Substitutions in a minibinder against an RNA 2',3'-cyclic phosphodiesterase

The target is an RNA 2',3'-cyclic phosphodiesterase from Edaphobacter.

Target sequence: MKMRLFVGIALDPALTDALKRLTASLRRAGDGLRWSSPESWHITLQFLGATDPQCYESLLARLSEIHRPPLAIHLGVPDVFERAGVFHIGVLPSQHLTALERHVVAATALCGIRPEDHPYHPHITLVRSKGHEGRRGLHALLEHLHSPHTLPSFTAHEFLLYQSLPTPTGSRYEIRARFPLSSPPAQ

Starting binder: MRRYKAKKEDFKFKLLSKEGNRLKYNVTVNAIDEDGKKTELATSMSIDSKTQTLDDLEKAVRKYLNID

Co-folded model of the target and the binder:
């Protein structure tokens, strides 16, 4: 049975709390939108897709070889990905985030995972539209954000291998493995 | 930095490569986090086969991943 996997970074508590307040101020019942739960919020490094169980062991081994320092994460502005129907908060690219993403892509390529052929746009998905009717609701969210507020930054000390599990209302994510971002041991 | 607990039997060592006396292992640990939930930790680490054992590797991994 194939597993739906992705590699990502979880948010720290301070950013999670800030995003809970932001989304609570915007959310309306019956708005035609699918609001992601706080437990599901993350920054994707790479979508791996449907993955055979044999590949899972290879992924653990190859991802375990990545030794990178803790990574500062700085948030950008809210925006909408038009074609995907996604309201999100941008994550500012940095040399260290870009390097980690490249190391992840290189490691998973050794497991037979084909990288996507487009630029990496780090972000946090908060809301998805339900069909075309919901797309207008996504843009209304941007209009309701009148004041620029700086969301807190945080330092990531690990990256994660997630499994995506379907639910009646969308997806639930399970952490399958944790990989430290720390100084390598002196050996 | 998160803290974990694990018993010796929760560690698995898989040899990834050998270059002379240098043995590189994938180490996975079925650990318990601060909330009492099960989680799997993974890293890789090398030892010198002439001077170090898997017990030494376990100790080094415990320090590196903050495992009690």
């Amino acid at each position: 049975m194939k597993m739906r996997l992705f590699v990502g970074i979880a948010l720290d508590p301070a950013l999670t709390d800030a995003l809970k307040r932001l989304t609570a101020s915007l959310r309306r019942a019956g708005d035609g939108l699918r609001w992601s739960s706080p437990e599901s919020w993350h920054i994707t490094l790479q979508f791996l897709g449907a993955t055979d169980p044999q590949c899972y062991e290879s992924l653990l081994a190859r991802l375990s070889e990545i030794h990178r320092p803790p990574l500062a994460i700085h948030l950008g502005v809210p925006d909408v990905f038009e074609r995907a129907g996604v309201f999100h908060i941008g994550v500012l690219p940095s040399q260290h985030l870009t390097a980690l993403e490249r190391h992840v892509v290189a490691a998973t390529a050794l497991c037979g995972i084909r990288p996507e052929d487009h630029p990496y746009h780090p972000h946090i998905t908060l809301v998805r539209s339900k069909g075309h009717e919901g797309r207008r609701g996504l843009h209304a969210l941007l209009e309701h954000l009148h004041s620029p507020h700086t969301l807190p930054s945080f330092t990531a000390h690990e990256f994660l291998l997630y499994q995506s599990l379907p639910t009646p209302t969308g997806s639930r994510y399970e952490i399958r493995a944790r990989f430290p971002l720390s100084s390598p041991p002196a050996q | 930095m998160r803290r974990y607990k694990a018993k010796k039997e929760d560690f698995k060592f898989k040899l990834l490569s050998k270059e002379g006396n240098r043995l590189k292992y994938n180490v996975t640990v079925n650990a318990i986090d601060e909330d009492g939930k099960k989680t799997e930790l993974a890293t890789s680490m090398s030892i010198d086969s002439k001077t170090q054992t898997l017990d030494d590797l376990e100790k080094a991994v415990r320090k590196y991943l903050n495992i009690d």

All structures and effects on binding described here are computed predictions, not measurements.

Round 1 makes the substitution M45S in the binder's third strand, where Met45 rests against the target's Pro185. Predicted binding is sharply reduced, and the variant cannot be placed reliably on the target. Serine may be too short to cover the proline ring. The starting design remains the incumbent.

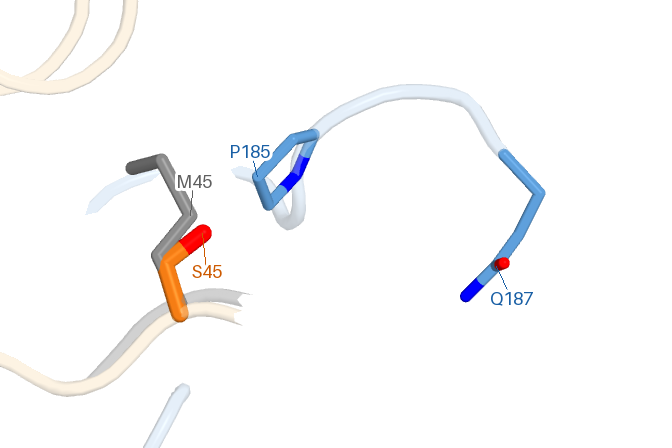
M45S near the target's Pro185 and Gln187, with the old side chain gray, the new one orange and target residues blue. In every panel, a dashed line is a polar contact in that particular model; the discussion ignores those that don't recur across predictions.

Round 2 tries R2F at a loop arginine that lies near the like charge of the target's Arg178. The modelled interface deteriorates greatly. Phe2 finds no lasting contact, while the binder's Arg3 now approaches Arg178. The repulsion seems to be relocated rather than relieved, though that hardly explains so large a loss.

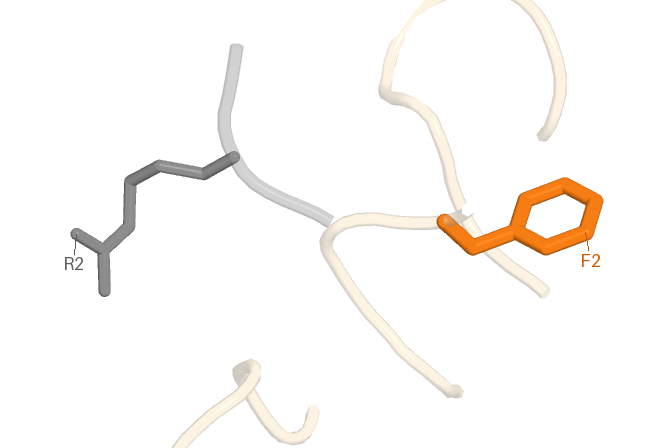
R2F, with the old binder laid onto the new pose and no target residue close enough to draw.

In round 3, Y4P replaces a loop tyrosine that only grazes the target's Glu158 and Arg178. Predicted binding falls steeply, and no dependable pose emerges. With so little contact to lose, the likelier cause is proline's constraint on the binder's backbone.

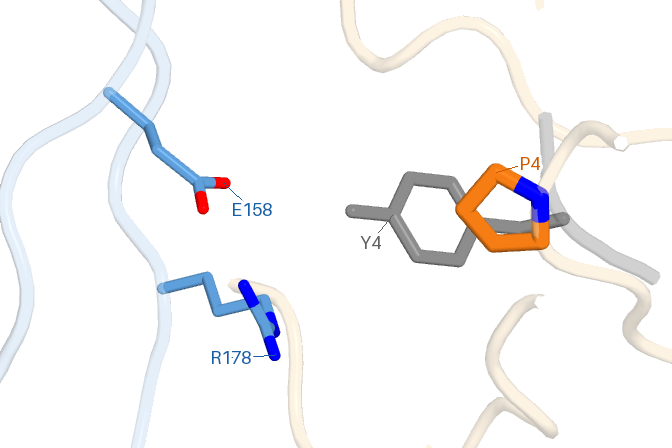
Y4P beside the target's Glu158 and Arg178.

Round 4 returns to the third strand with T43N, where Thr43 lies against the target's Pro180. The modelled interface deteriorates severely, leaving the binder's placement uncertain. Threonine's branched side chain suits a strand and offers a methyl group for packing, and asparagine probably serves neither purpose well.

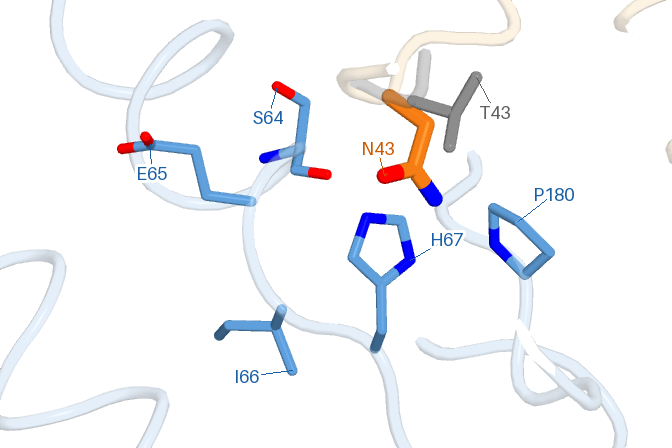
T43N laid onto the earlier design's pose, with the target's Ser64, Glu65, Ile66, His67 and Pro180.

Round 5 tests Y64F in the binder's helix. Tyr64 hydrogen-bonds to the target's His67 and packs against Pro180, Ser182, Pro184 and Pro185. Predicted binding is reduced. Phe64 keeps most of the packing but loses Pro184 and the hydrogen bond, suggesting that the hydroxyl helps seat the ring.

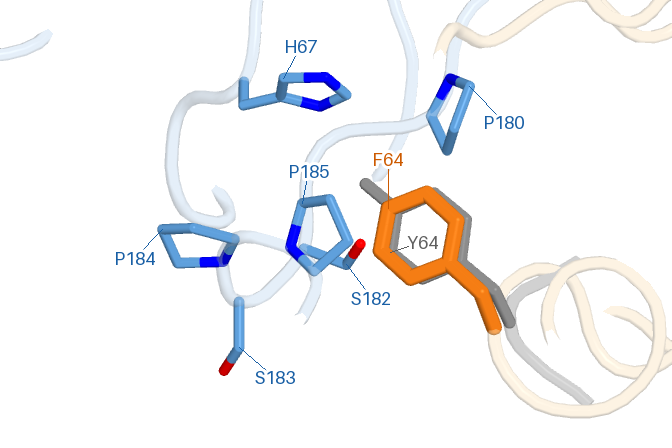
Y64F among the target's His67, Pro180, Ser182, Ser183, Pro184 and Pro185.

Round 6 introduces A42D. In the third strand, Ala42 forms a backbone hydrogen bond with the target's Arg178 and touches Phe179. The result is a large drop in predicted binding, with no trustworthy pose. Aspartate is a poor strand former, and burying its charge beside an aromatic ring is probably costly.

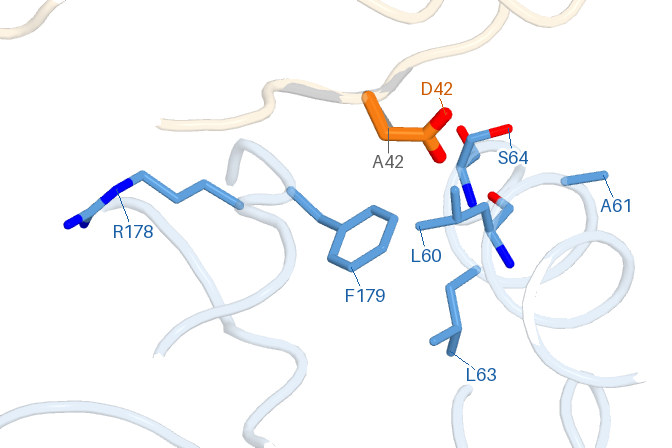
A42D laid onto the earlier design's pose, with the target's Leu60, Ala61, Leu63, Ser64, Arg178 and Phe179.

Round 7 makes I32T in the second strand, at a residue with no persistent target contact. The modelled interface improves, and this variant becomes the incumbent. Thr32 also stays clear of the target, so the contacts do not explain the gain.

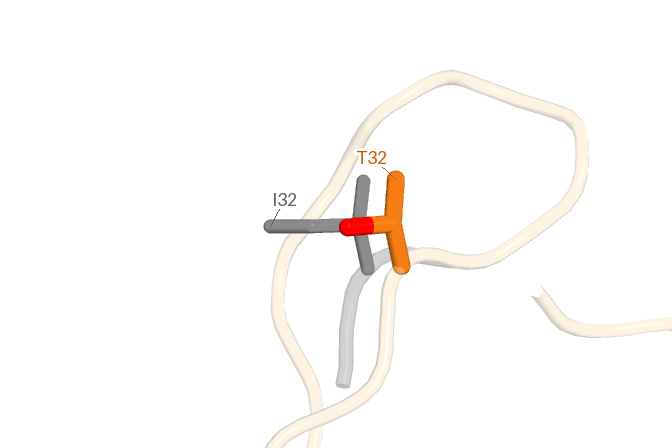
I32T, with no target residue near enough to draw.

Round 8 tries M1V at the binder's amino terminus, where Met1 has no regular partner on the target. Predicted binding is essentially unchanged, and the incumbent stays. Val1 brushes the target's His157 and the binder's Glu40 gains contact with Ala177, but these apparently add little.

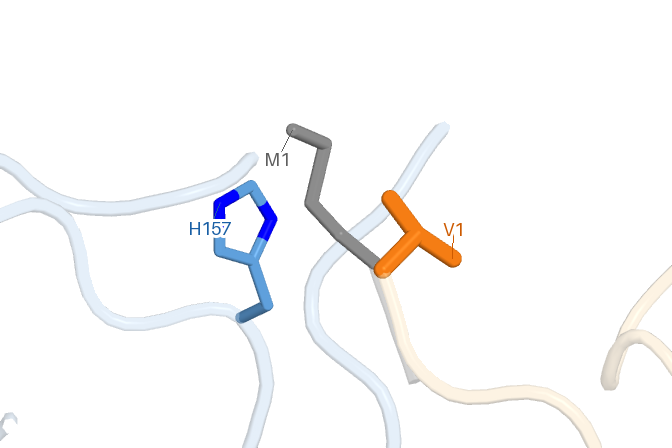
M1V near the target's His157.

Round 9 combines T39D and A42V in the third strand. Thr39 hydrogen-bonds to the target's Arg178 and lies against it, while Ala42 pairs with that residue's backbone and touches Phe179. The modelled interface deteriorates. Asp39 forms a salt bridge with Arg178, and Val42 keeps alanine's contacts. Valine may crowd its site, or aspartate may weaken the strand, but the two effects cannot be separated.

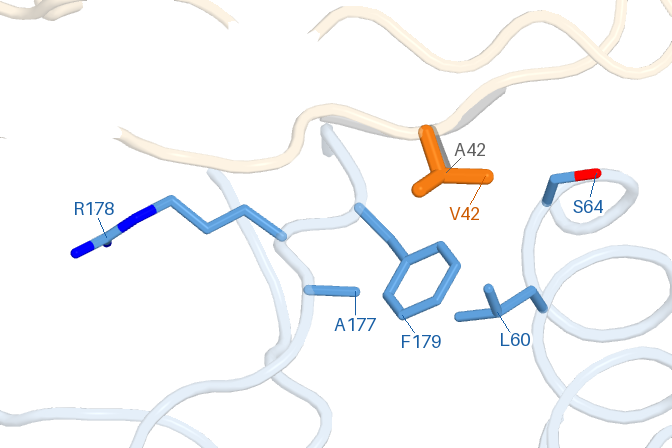
A42V with the target's Leu60, Ser64, Ala177, Arg178 and Phe179.

In round 10, N26S shortens a second-strand residue that touches the target's Ala61 and hydrogen-bonds to Ser64. Predicted binding is improved, and N26S joins I32T in the incumbent. Ser26 keeps the Ala61 contact without the hydrogen bond. A smaller side chain may fit more comfortably against this target helix, outweighing the lost bond.

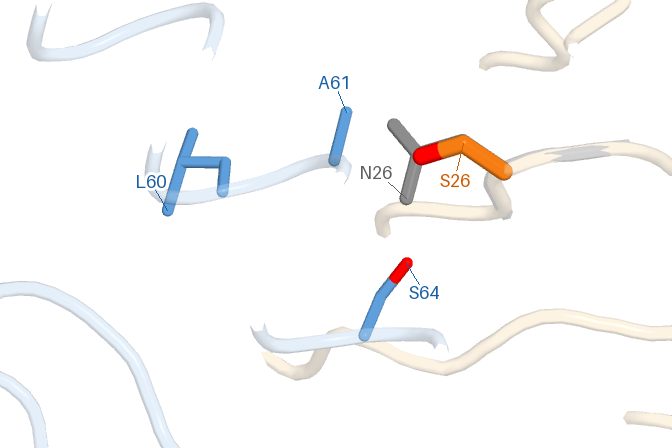
N26S facing the target's Leu60, Ala61 and Ser64.

Round 11 tests S44L. Ser44, in the third strand, hydrogen-bonds to the target's Ser64 and His67 through both backbone and side chain, and nestles against Ser64 and Glu65. The modelled interface deteriorates drastically, and the variant has no well-defined position on the target. Leucine lacks the hydroxyl and is probably too bulky for this close polar fit.

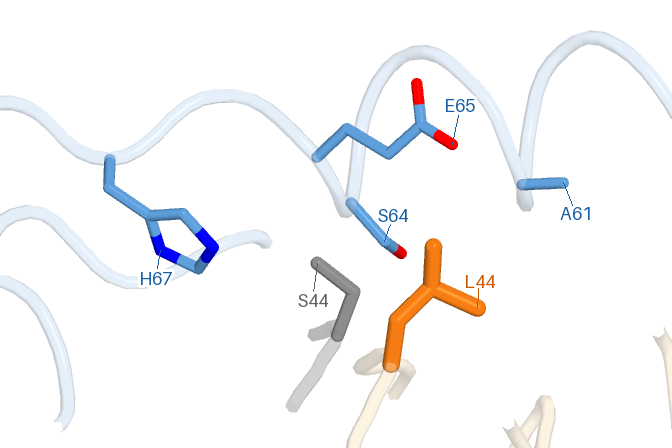
S44L with the target's Ala61, Ser64, Glu65 and His67.

Round 12 revisits the methionine against the target's Pro185 with M45Y. Predicted binding stays about the same, and the substitution is not kept. Tyr45 also rests on Pro185, although the binder's Ser44 loses its packing against Ser64. Taken with M45S, this suggests that reach matters more here than a particular shape.

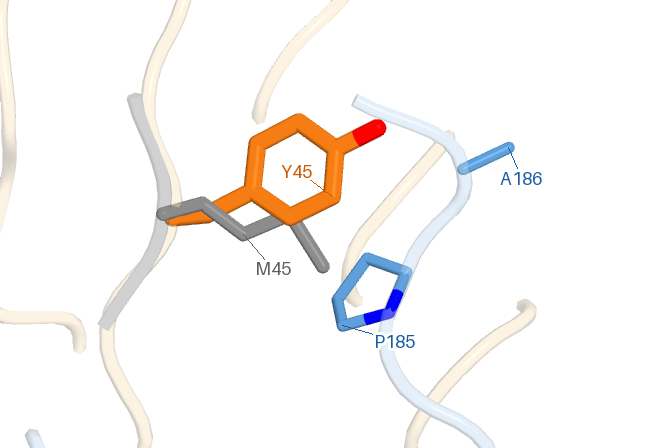
M45Y beside the target's Pro185 and Ala186.

Round 13 pairs R2M with L41M. Arg2 sits near the target's Arg178, and Leu41 in the third strand leans on it. The modelled interface is much as before, so the incumbent stands. Met2 makes no lasting contact, and Met41 only skims Arg178. The binder's Ser26 gains a hydrogen bond to the target's Ser64, while Ser44 stops packing against it. Gains and losses may cancel, but Arg2 appears replaceable, so the loss with R2F more likely reflects the phenylalanine.

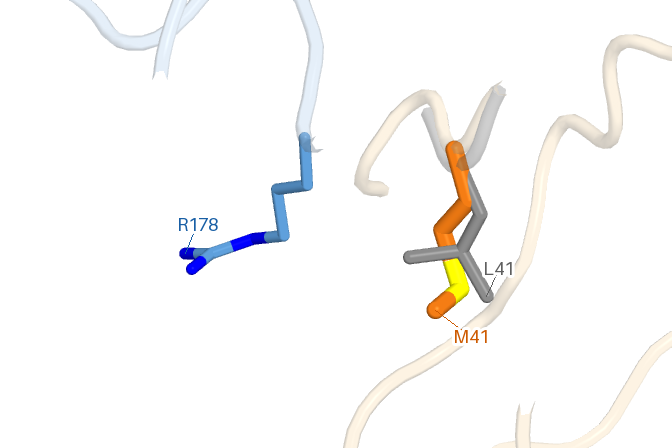
L41M next to the target's Arg178.

Round 14 combines L16Y and A60M. Leu16, in the first strand, packs against the target's Glu65, while Ala60 in the binder's helix has no stable target contact. Predicted binding is greatly reduced. Tyr16 keeps the packing and adds a hydrogen bond to Glu65, and Met60 finds no partner. However, the binder's Lys24 loses its salt bridge to Glu65, and Thr43 trades its Pro180 contact for a backbone hydrogen bond to Ser64. Either larger residue could be shifting the fit.

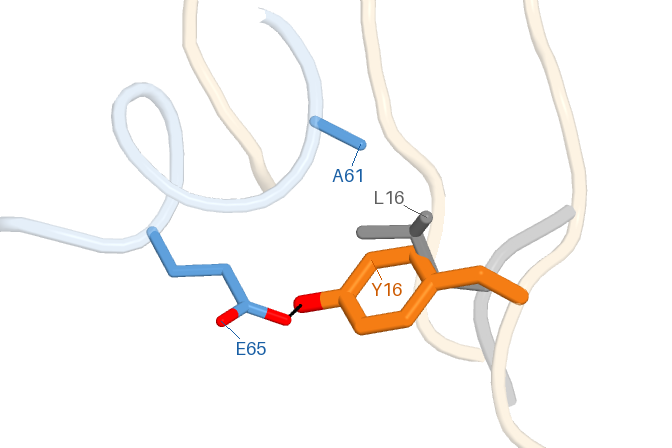
L16Y with the target's Ala61 and Glu65.

Round 15 changes the same helical alanine on its own, with A60T. The modelled interface deteriorates substantially. Thr60 reaches the target's Pro185 and the binder's Tyr64 gains a hydrogen bond to the backbone of Ser182, so the contacts do not account for the loss. Threonine is less suited to a helix than alanine, and added bulk here may disturb the binder's own packing.

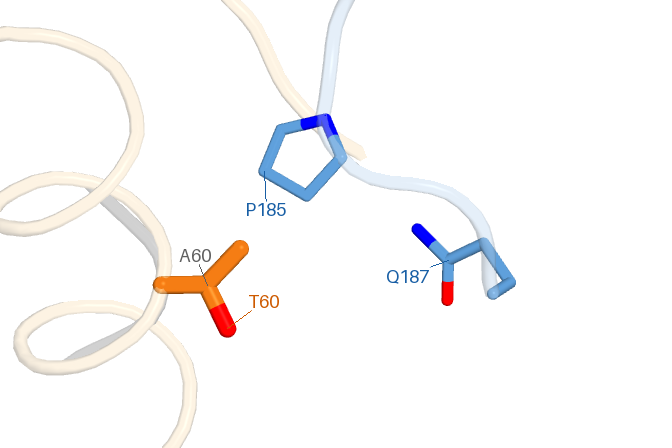
A60T near the target's Pro185 and Gln187.

Round 16 makes E40L and M45Q in the third strand. Glu40 pairs with the backbone of the target's Arg178 and touches Ala177, while Met45 covers Pro185. The modelled interface improves, and both substitutions enter the incumbent. Leu40 retains glutamate's contacts and also reaches the target's Leu60, while Gln45 stays on Pro185. Replacing a charge with a hydrophobic side chain beside Leu60 is a plausible source of the gain, but neither substitution is tested alone.

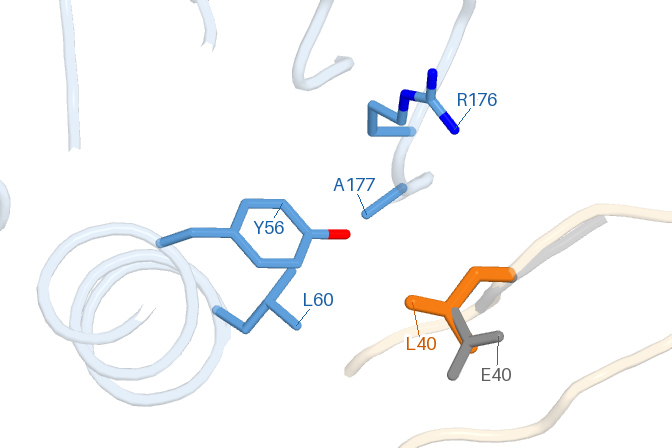
E40L among the target's Tyr56, Leu60, Arg176 and Ala177.

Round 17 tries S44E at the serine that hydrogen-bonds to the target's Ser64 and His67. Predicted binding is strongly reduced. Glu44 keeps the backbone pairing with Ser64 and a hydrogen bond to His67, but loses serine's other hydrogen bonds and brings a negative charge close to Glu65. Repulsion probably compounds the problem of size it shares with leucine.

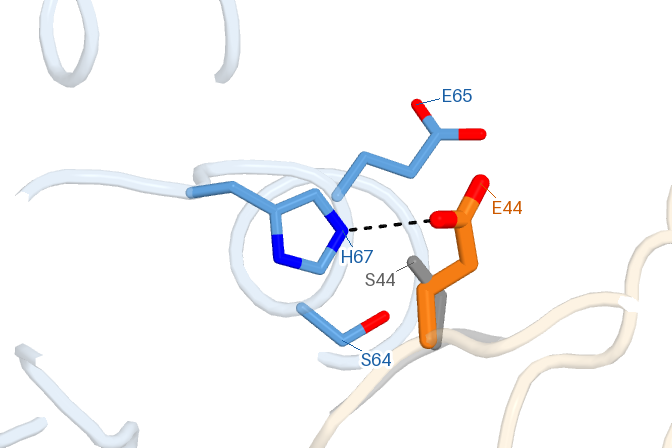
S44E beside the target's Ser64, Glu65 and His67.

Round 18 makes T43S, removing a methyl group from the threonine against the target's Pro180. The modelled interface deteriorates. Ser43 leaves Pro180 and only brushes Ser64 and His67. The binder's Leu16 loses Glu65, Ser44's hydrogen bonds rearrange, and Tyr64 takes over its side-chain bond to His67. As with T43N, threonine's branched shape seems to help hold the strand in place.

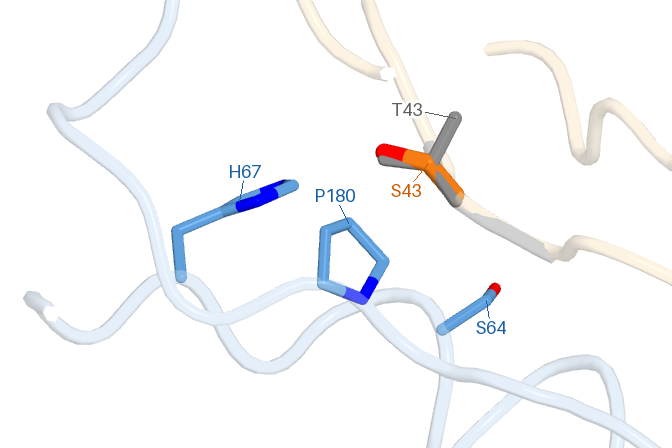
T43S with the target's Ser64, His67 and Pro180.

The best design overall is the incumbent from round 16, carrying N26S, I32T, E40L and M45Q. Its modelled interface is confidently placed, and predicted binding is greatly improved over the start.

Final binder: MRRYKAKKEDFKFKLLSKEGNRLKYSVTVNATDEDGKKTLLATSQSIDSKTQTLDDLEKAVRKYLNID

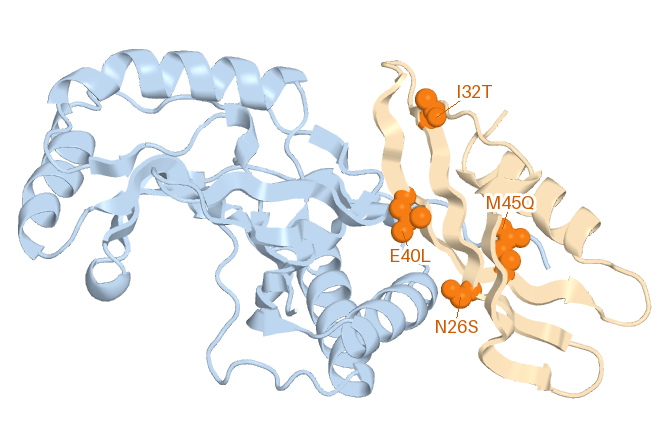
The final complex, with the target pale blue, the binder pale orange and side chains that differ from the start as orange spheres.

The predictions favor a binder whose third strand pairs with the target's backbone at Arg178, through positions 40 and 42, and at Ser64, through position 44. Along that strand, Thr39 and Leu41 lie against Arg178, and a hydrophobic residue at 40 appears to suit the target's Leu60 and Ala177. The preferred residues in the middle are compact: alanine at 42 against Phe179, threonine at 43 against Pro180, and serine at 44 for hydrogen bonds to Ser64 and His67. Position 45 seems to need enough length to cover Pro185, as methionine, tyrosine and glutamine all do.

Around that strand, the predictions favor tyrosine at binder position 64, which packs against Pro180 and Pro185 and, in the final design, hydrogen-bonds to Ser182 and the backbone of Ser183. The binder's Leu65 also covers Pro180, while Leu16 and a positive Lys24 meet the target's Glu65. Serine is preferred to asparagine at 26, and threonine to isoleucine at 32, although neither is a steady contact in the final model.

The predictions disfavor charge at 42, bulk or negative charge at 44, serine at 43 or 45, asparagine at 43, and losing the hydroxyl at 64. Away from the main contacts, they argue against phenylalanine at 2, proline at 4 and enlarging the binder's Ala60. A new salt bridge or hydrogen bond is not enough by itself, since several variants gain one while predicted binding is reduced.